Editing a nanobody against a NUMOD4 domain-containing protein

The starting design is a nanobody of 113 residues that lays its CDR2 against the strands of its target, a NUMOD4 domain-containing protein from Clostridium botulinum, while CDR1 and CDR3 meet a neighboring loop. All structures and outcomes here are computed, and none is measured.

Target sequence: MNEIWKEIDGFRNIYYISNLGRVLSFKKIKNGKVMQGTIDKDGYMQVGLTNKKGKKFKKKIHRLVTKVFIPNPNNLPQVNHIDGNKLNNNINNL

Starting binder sequence: DVQLQASGGGSVQAGGSLRLSCVASQNIEGFKYIGWYRQVPGSQRERVALIYGDGELYAGSVEGRFTISRDNAKNSIYLQMNNLKPEDSAVYYCRAESSSSYWGQGTQVTVSS

This is the structural model for those sequences.
């Protein structure tokens, strides 16, 4: 499966999300660096993002992947991990 | 040193298309970062499109309209630009990077409404 990168809304030219569940940052490194992220208290993978104004956000990777790659027209609050592994944020698992 | 020669710029009406080309003076197959940047006078160069590993990424303002590609046999990098808008007007620079970063001389794109 080829990796596809799309810009994360609100972070123009700073952060990208891939269909494989990776987040690429150009915040401090001009050639970009894939972020490792952290696991929240419920077992979901998250990343800390900082916008151009310095405001910090925590984003769940599964939500970034589905928002960008899978339409959710009713804005439903839940995303299911098909294999039950909350760390597997490949689009094929969501 | 690797030399990059950019071409294909010009003037076009909004909604039109242009194809930029960038020819390297030597083989570029081993280069890990290959891309196009653009600059409006008084601003910093901004990333437009990048081949990153096995994938491609685009600035959100050009996604769906621009396509980056490479032809290693011709030592060339391309940027296909469709549905051009006046805000796409800029000098476009190609870039290739391995242990050092190499830049083309730029090619002007002007989109009129």
């Amino acid at each position: 499966m080829n990796e596809i990168w799309k810009e994360i809304d609100g972070f123009r030219n700073i952060y990208y999300i891939s269909n494989l569940g990776r987040v690429l940052s150009f915040k401090k490194i001009k050639n970009g660096k894939v972020m490792q992220g952290t696991i929240d208290k419920d077992g979901y993978m998250q990343v800390g993002l900082t916008n151009k104004k310095g405001k910090k956000f925590k984003k769940k990777i599964h939500r970034l992947v589905t928002k960008v790659f899978i339409p959710n027209p009713n804005n439903l609050p839940q995303v299911n991990h098909i294999d039950g592994n909350k760390l597997n944020n490949n689009i094929n698992n969501l | 040193d690797v030399q990059l020669q950019a071409s294909g710029g010009g003037s076009v009406q909004a909604g039109g298309s242009l194809r930029l080309s960038c020819v390297a003076s030597q083989n570029i197959e081993g280069f890990k970062y290959i891309g196009w940047y653009r600059q409006v006078p008084g601003s910093q160069r901004e990333r437009v499109a990048l081949i990153y590993g096995d994938g491609e990424l685009y600035a959100g303002s050009v996604e769906g309209r621009f396509t980056i590609s490479r032809d290693n046999a011709k030592n060339s990098i391309y940027l296909q630009m469709n549905n051009l808008k006046p805000e796409d007007s800029a000098v476009y620079y190609c870039r290739a990077e391995s242990s050092s970063s190499y830049w083309g001389q730029g090619t002007q794109v002007t989109v009129s409404s």

Numbering is sequential along each chain and follows no antibody scheme. In CDR2, binder L57 rests on target W5, Y16 and F26, binder Y52 on target L24, and binder L50 on target F26, while the backbone of binder Y58 hydrogen-bonds to target Y16. Binder Y33, R95 and E97 gather around target N31. Framework residues add contacts with target K6, E7 and F26.

Round 1 makes the edit L57I in CDR2. The variant is predicted to associate with the target more readily than the starting design, and it becomes the running best. Isoleucine keeps leucine's contacts with target W5, Y16 and F26 and also reaches L24. Both side chains are nonpolar and equal in size, so branching closer to the backbone probably fits this hydrophobic patch better. The gain comes even though binder D54 now lies near the similarly charged target E3.

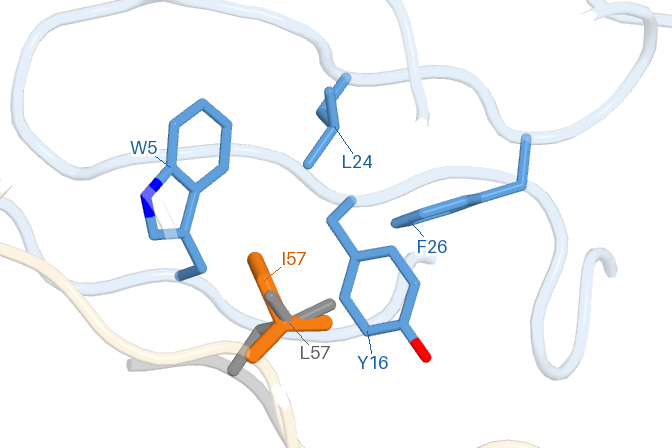
L57I beside target W5, Y16, L24 and F26, with the old side chain in gray, the new one in orange and target residues in blue. Throughout, dashed lines are the polar contacts of just the one model drawn; a bond that most other predictions lack is treated as absent in the text.

Round 2 tries E97K in CDR3. After this edit, the binder is expected to show a large loss in affinity relative to the running best. Glutamate hydrogen-bonds to target N31, whereas the lysine variant cannot be placed reliably on the target. Lysine's side chain cannot accept a hydrogen bond, and it may add repulsion where binder R95 already sits near target K30.

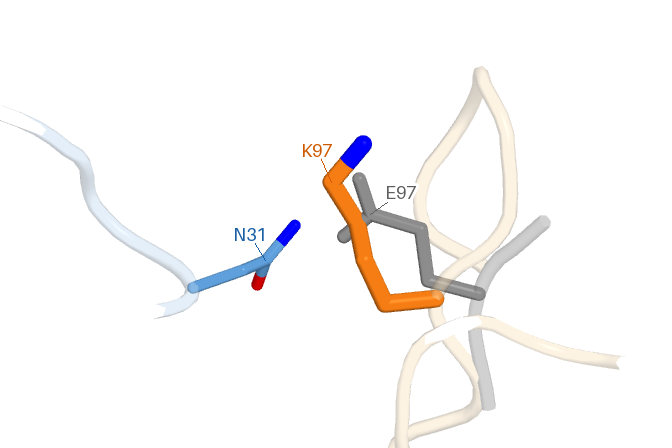
E97K near target N31, with the variant laid onto the earlier design's pose.

Round 3 brings Y33Q to CDR1. The prediction classes this mutant as strongly affinity-reducing. The tyrosine lies against target N31, and with glutamine no dependable binding arrangement emerges. A flexible amide is probably a poor substitute for the broad, flat surface that the ring offers this loop.

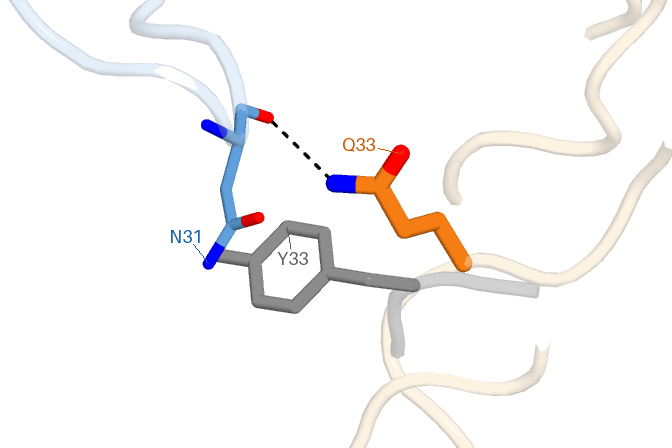
Y33Q shown with target N31.

Round 4 tests L50A in CDR2. The variant is predicted to associate far less readily than the running best. Leucine makes a nonpolar contact with target F26, which alanine's methyl group is probably too short to maintain. The variant's position on the target is uncertain, so its own contacts cannot be read.

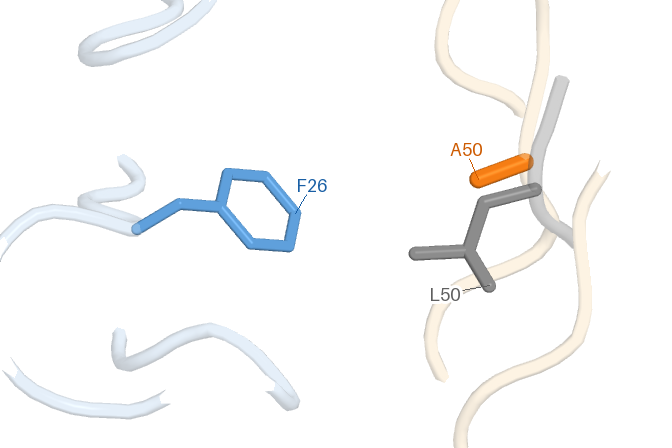
L50A shown with target F26.

Round 5 reverses a CDR2 charge with D54R. The binder is then expected to show a steep drop in affinity, and the edit is set aside. Aspartate sits near the negative target E3, so a positive residue might seem a natural partner, yet the arginine variant settles into no trustworthy pose. The contacts do not explain this result.

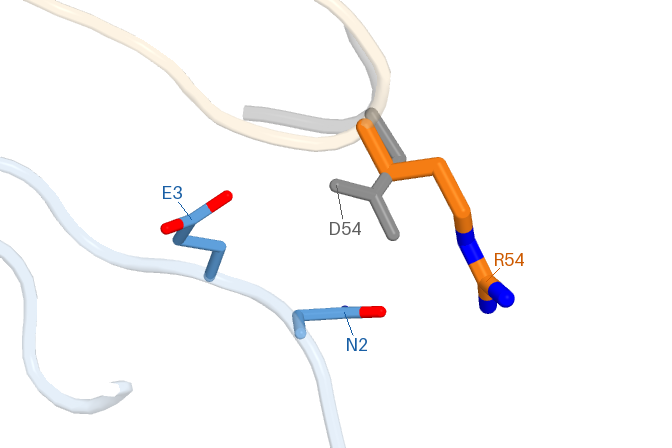
D54R shown with target N2 and E3.

Round 6 enlarges a CDR2 ring with Y52W. The mutant is computed to be affinity-enhancing and becomes the running best, carrying L57I along. Tyrosine at this stage touches target W5, L24 and V34. Tryptophan keeps those contacts and adds a hydrogen bond to the backbone of target N31, while binder D54 is no longer close to target E3. The indole plausibly suits this spot because it combines a wide nonpolar face with a hydrogen-bond donor.

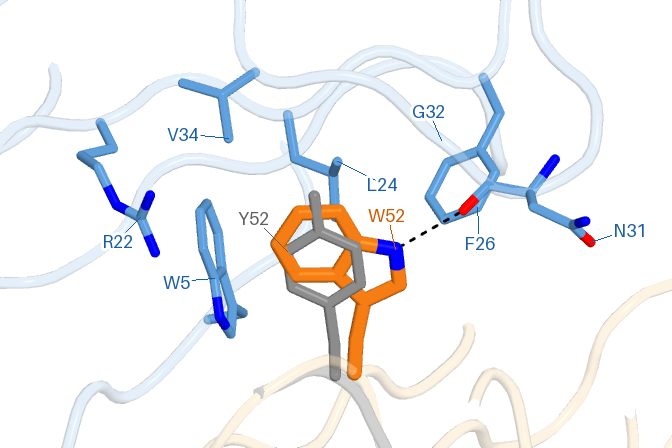
Y52W among target residues including W5, L24, N31 and V34.

Round 7 shortens a CDR2 side chain with I57V. The variant is predicted to associate about as readily as the running best, which keeps its isoleucine. With W52 in place, that isoleucine contacts target W5, Y16 and L24. Valine holds W5 and Y16 and exchanges L24 for F26, apparently an even trade of nonpolar surface.

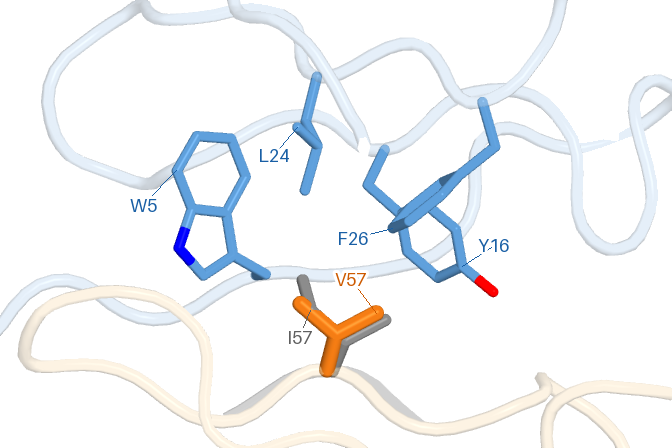
I57V beside target W5, Y16, L24 and F26.

Round 8 introduces Y58Q in CDR2. After the edit, the binder shows a modelled loss in affinity, so tyrosine stays. In the running best, the tyrosine only grazes target E7 and Y16. With glutamine, the backbone at 58 hydrogen-bonds to the backbone of target W5 and E7, and binder E56 pairs likewise with target E3 and W5. Target F26 loses its contact with binder L50 and gains one with binder I57. The added backbone pairing seems not to make up for the missing ring or the altered packing.

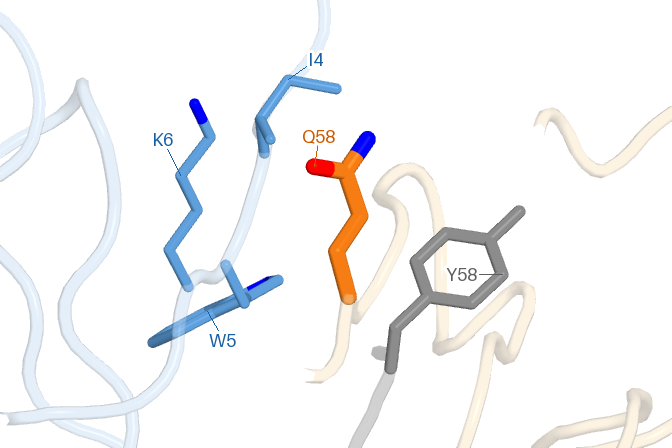
Y58Q alongside target I4, W5 and K6.

Round 9 places E97T in CDR3. The mutant is predicted to be sharply affinity-reducing. Where glutamate hydrogen-bonds to target N31, threonine scarcely reaches it, probably because it is too short. Binder E46, in the framework, also loses a salt bridge with target R12. Binder R95 is no longer near the like charge of target K30, but any relief appears insufficient.

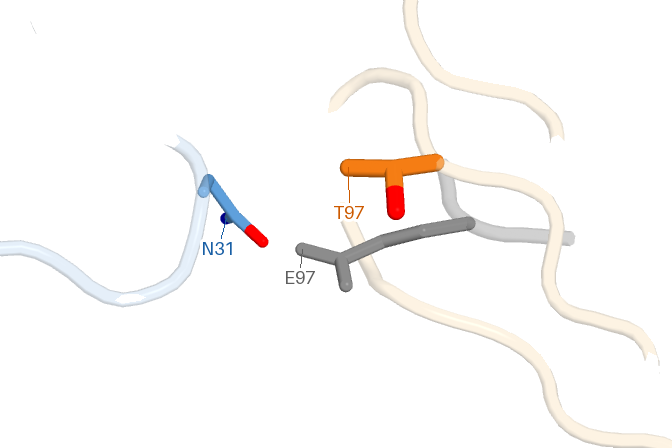
E97T shown with target N31.

Round 10 restores the original CDR2 residue with I57L. The variant is expected to associate less readily than the running best. Leucine keeps target W5 and Y16 but touches F26 in place of L24. Valine makes the same exchange in round 7 without penalty, so the contacts alone do not account for the loss. A likelier factor is the branch at the beta carbon, which isoleucine and valine share and which favors an extended backbone.

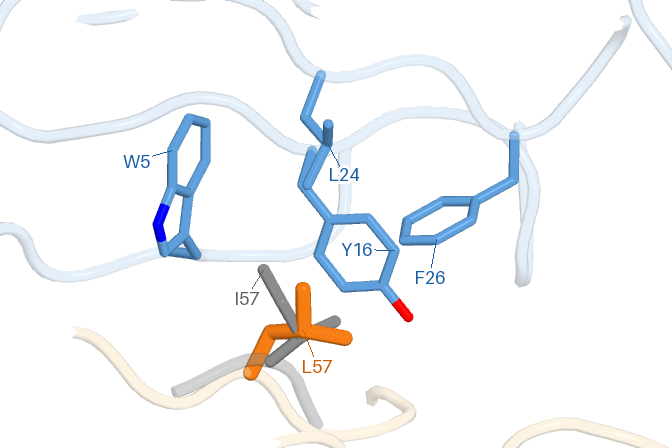
I57L beside target W5, Y16, L24 and F26.

Round 11 adds a side chain to CDR2 with G55Y. The edited binder is predicted to lose affinity relative to the running best. Glycine has only faint contact with target E3 and W5, while tyrosine lies against both and hydrogen-bonds to target E3 and R22. Elsewhere, a salt bridge between binder E63 and target K6 disappears. That loss, or the loss of glycine's backbone freedom, may outweigh the new contacts.

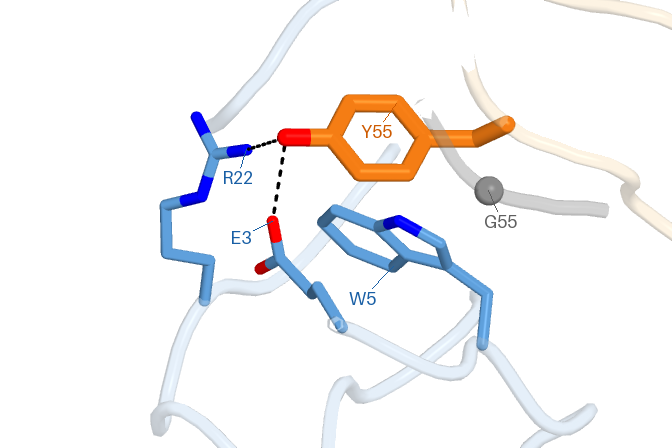
G55Y among target E3, W5 and R22.

Round 12 makes the neighboring edit E56P. The computed effect is strongly affinity-reducing. Glutamate brushes target E3 and W5, and proline brushes only W5. Farther away, binder E97 gains packing against target N31, and binder R95 parts from target K30. These shifts hardly explain so large a loss. Proline restricts the backbone and lacks an amide hydrogen, which may matter beside a target strand.

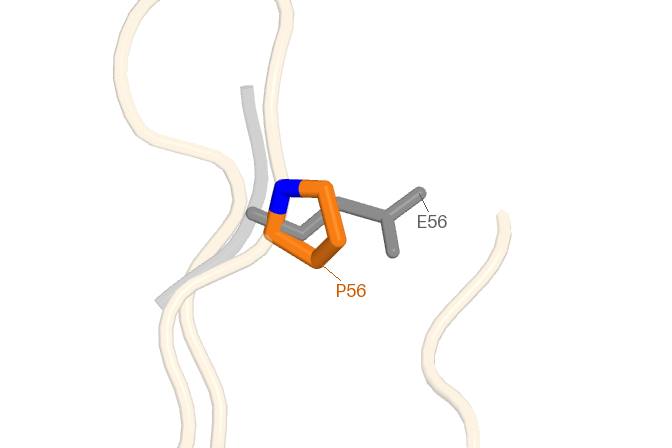
E56P, with no target residue close enough to be drawn.

Round 13 tries Y58N in CDR2. The variant is modelled as associating far less readily than the running best. Although tyrosine only skims target E7 and Y16, asparagine leaves the binder without a well-defined placement. The ring may help hold this part of the binder in shape, a role that contacts with the target would not reveal.

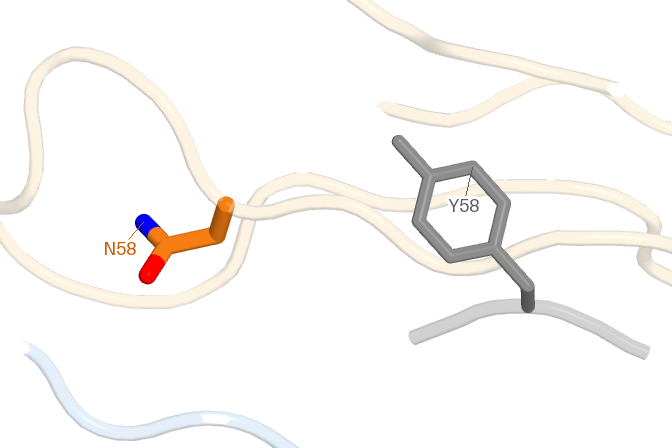
Y58N laid onto the earlier design's pose, with no target residue near enough to be drawn.

Round 14 shortens the CDR3 acid with E97D. After this edit, the binder is expected to show lower affinity than the running best. Aspartate keeps both the charge and the hydrogen bond to target N31, and binder R95 no longer lies near target K30, so the contacts show no obvious cost. Making the bond with a shorter side chain may require a less comfortable loop position. The loss is milder than with lysine or threonine, suggesting that both the carboxylate and its reach matter.

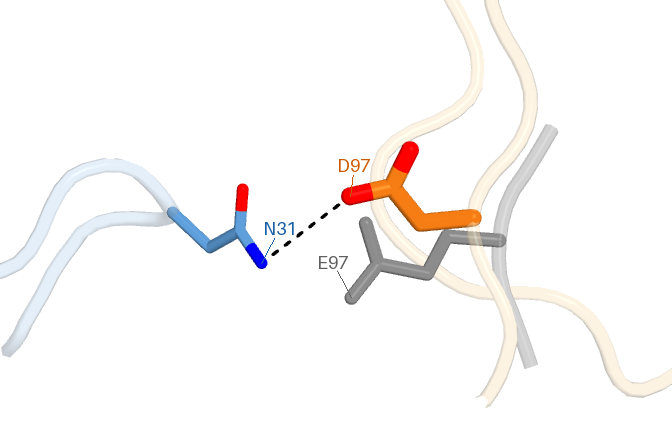
E97D shown with target N31.

Round 15 puts Y58W into CDR2. The prediction classes the mutant as affinity-enhancing, and it becomes the running best, retaining W52 and I57. Tyrosine's glancing contacts give way to hydrogen bonds between the backbone at 58 and that of target W5 and E7. Binder E56 also pairs its backbone with target E3 and W5 and rests on target I4. In exchange, binder L50 leaves target F26, and binder W52 loses its contact with target W5 and its bond to target N31. Glutamine produces the same backbone pairing yet fares worse, so the large ring probably contributes something further, perhaps by steadying this segment.

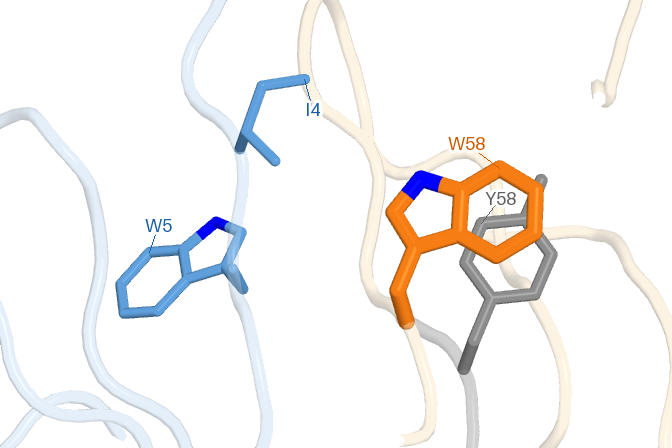
Y58W alongside target I4 and W5.

Round 16 changes the same position with W58L. The variant is predicted to associate much less readily than the running best, so tryptophan stays. The backbone bonds from 58 to target W5 and E7 vanish, leaving leucine in marginal contact with target Y16, and binder E56 comes off target I4. A new hydrogen bond from binder K32 to the backbone of target G32 does not appear to compensate. Nonpolar character alone seems insufficient at 58.

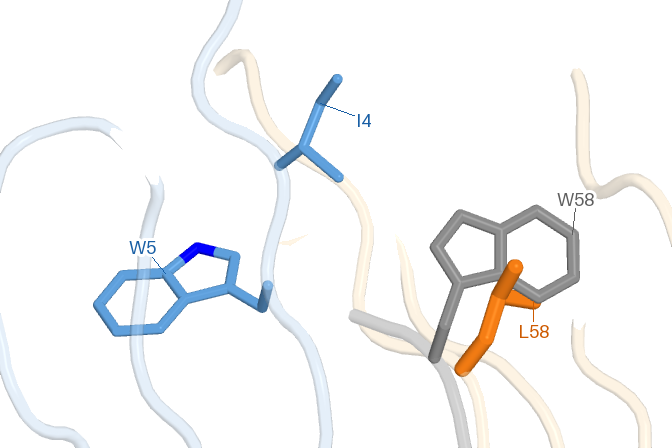
W58L alongside target I4 and W5.

Round 17 applies I57V, this time next to W58. The binder is expected to show a gain in affinity over the running best, and the edit is kept. Valine stays on target W5 and Y16 and gives up isoleucine's contact with L24. Meanwhile, binder L50 returns to target F26, binder W52 recovers its bond to the backbone of target N31, and binder E46 packs against target R12. The same edit is neutral beside Y58, which suggests that the smaller side chain helps its neighbors settle once W58 has paired with the target strand.

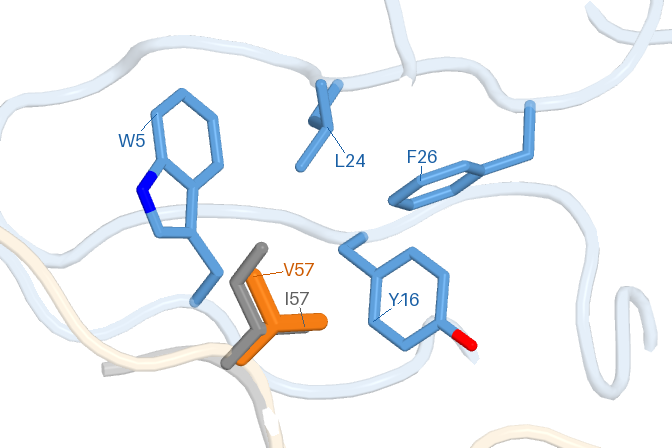
I57V shown with target W5, Y16, L24 and F26.

The best design overall is the one from round 17. It differs from the start by Y52W, L57V and Y58W, is predicted to bind far better, and has a confidently modelled interface.

Final binder sequence: DVQLQASGGGSVQAGGSLRLSCVASQNIEGFKYIGWYRQVPGSQRERVALIWGDGEVWAGSVEGRFTISRDNAKNSIYLQMNNLKPEDSAVYYCRAESSSSYWGQGTQVTVSS

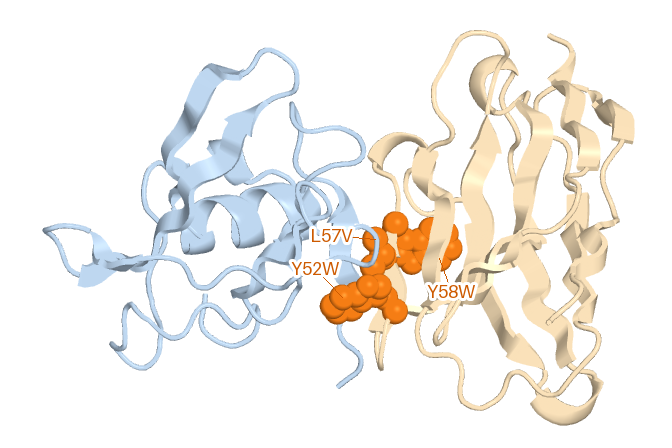
The whole final complex, with the target in pale blue, the binder in pale orange and the side chains changed by Y52W, L57V and Y58W as orange spheres.

For this target, the predictions favor a binder whose CDR2 pairs backbone to backbone with target E3, W5 and E7 through positions 56 and 58, while covering the nonpolar patch formed by target W5, Y16, L24, F26 and V34. They prefer a large aromatic at binder 58, with tryptophan ahead of tyrosine, and a beta-branched residue at 57, with valine best beside W58. Tryptophan at binder 52 supplies both packing and a hydrogen bond, and leucine at 50 covers target F26. Around target N31, they favor keeping the ring of binder Y33 and the full-length acid of binder E97. In the final model, the framework supports this core, with binder E46 forming a salt bridge to target R12 and binder R47 hydrogen-bonding to target N13 and Y16.

On the binder, the predictions disfavor glutamine at 33, alanine at 50, arginine at 54, tyrosine at 55, proline at 56, leucine at 57, an amide or leucine at 58, and a shorter or positive side chain at 97. They also favor judging each edit across the whole interface, since a new hydrogen bond or an apparently matching charge at one position does not by itself raise predicted affinity.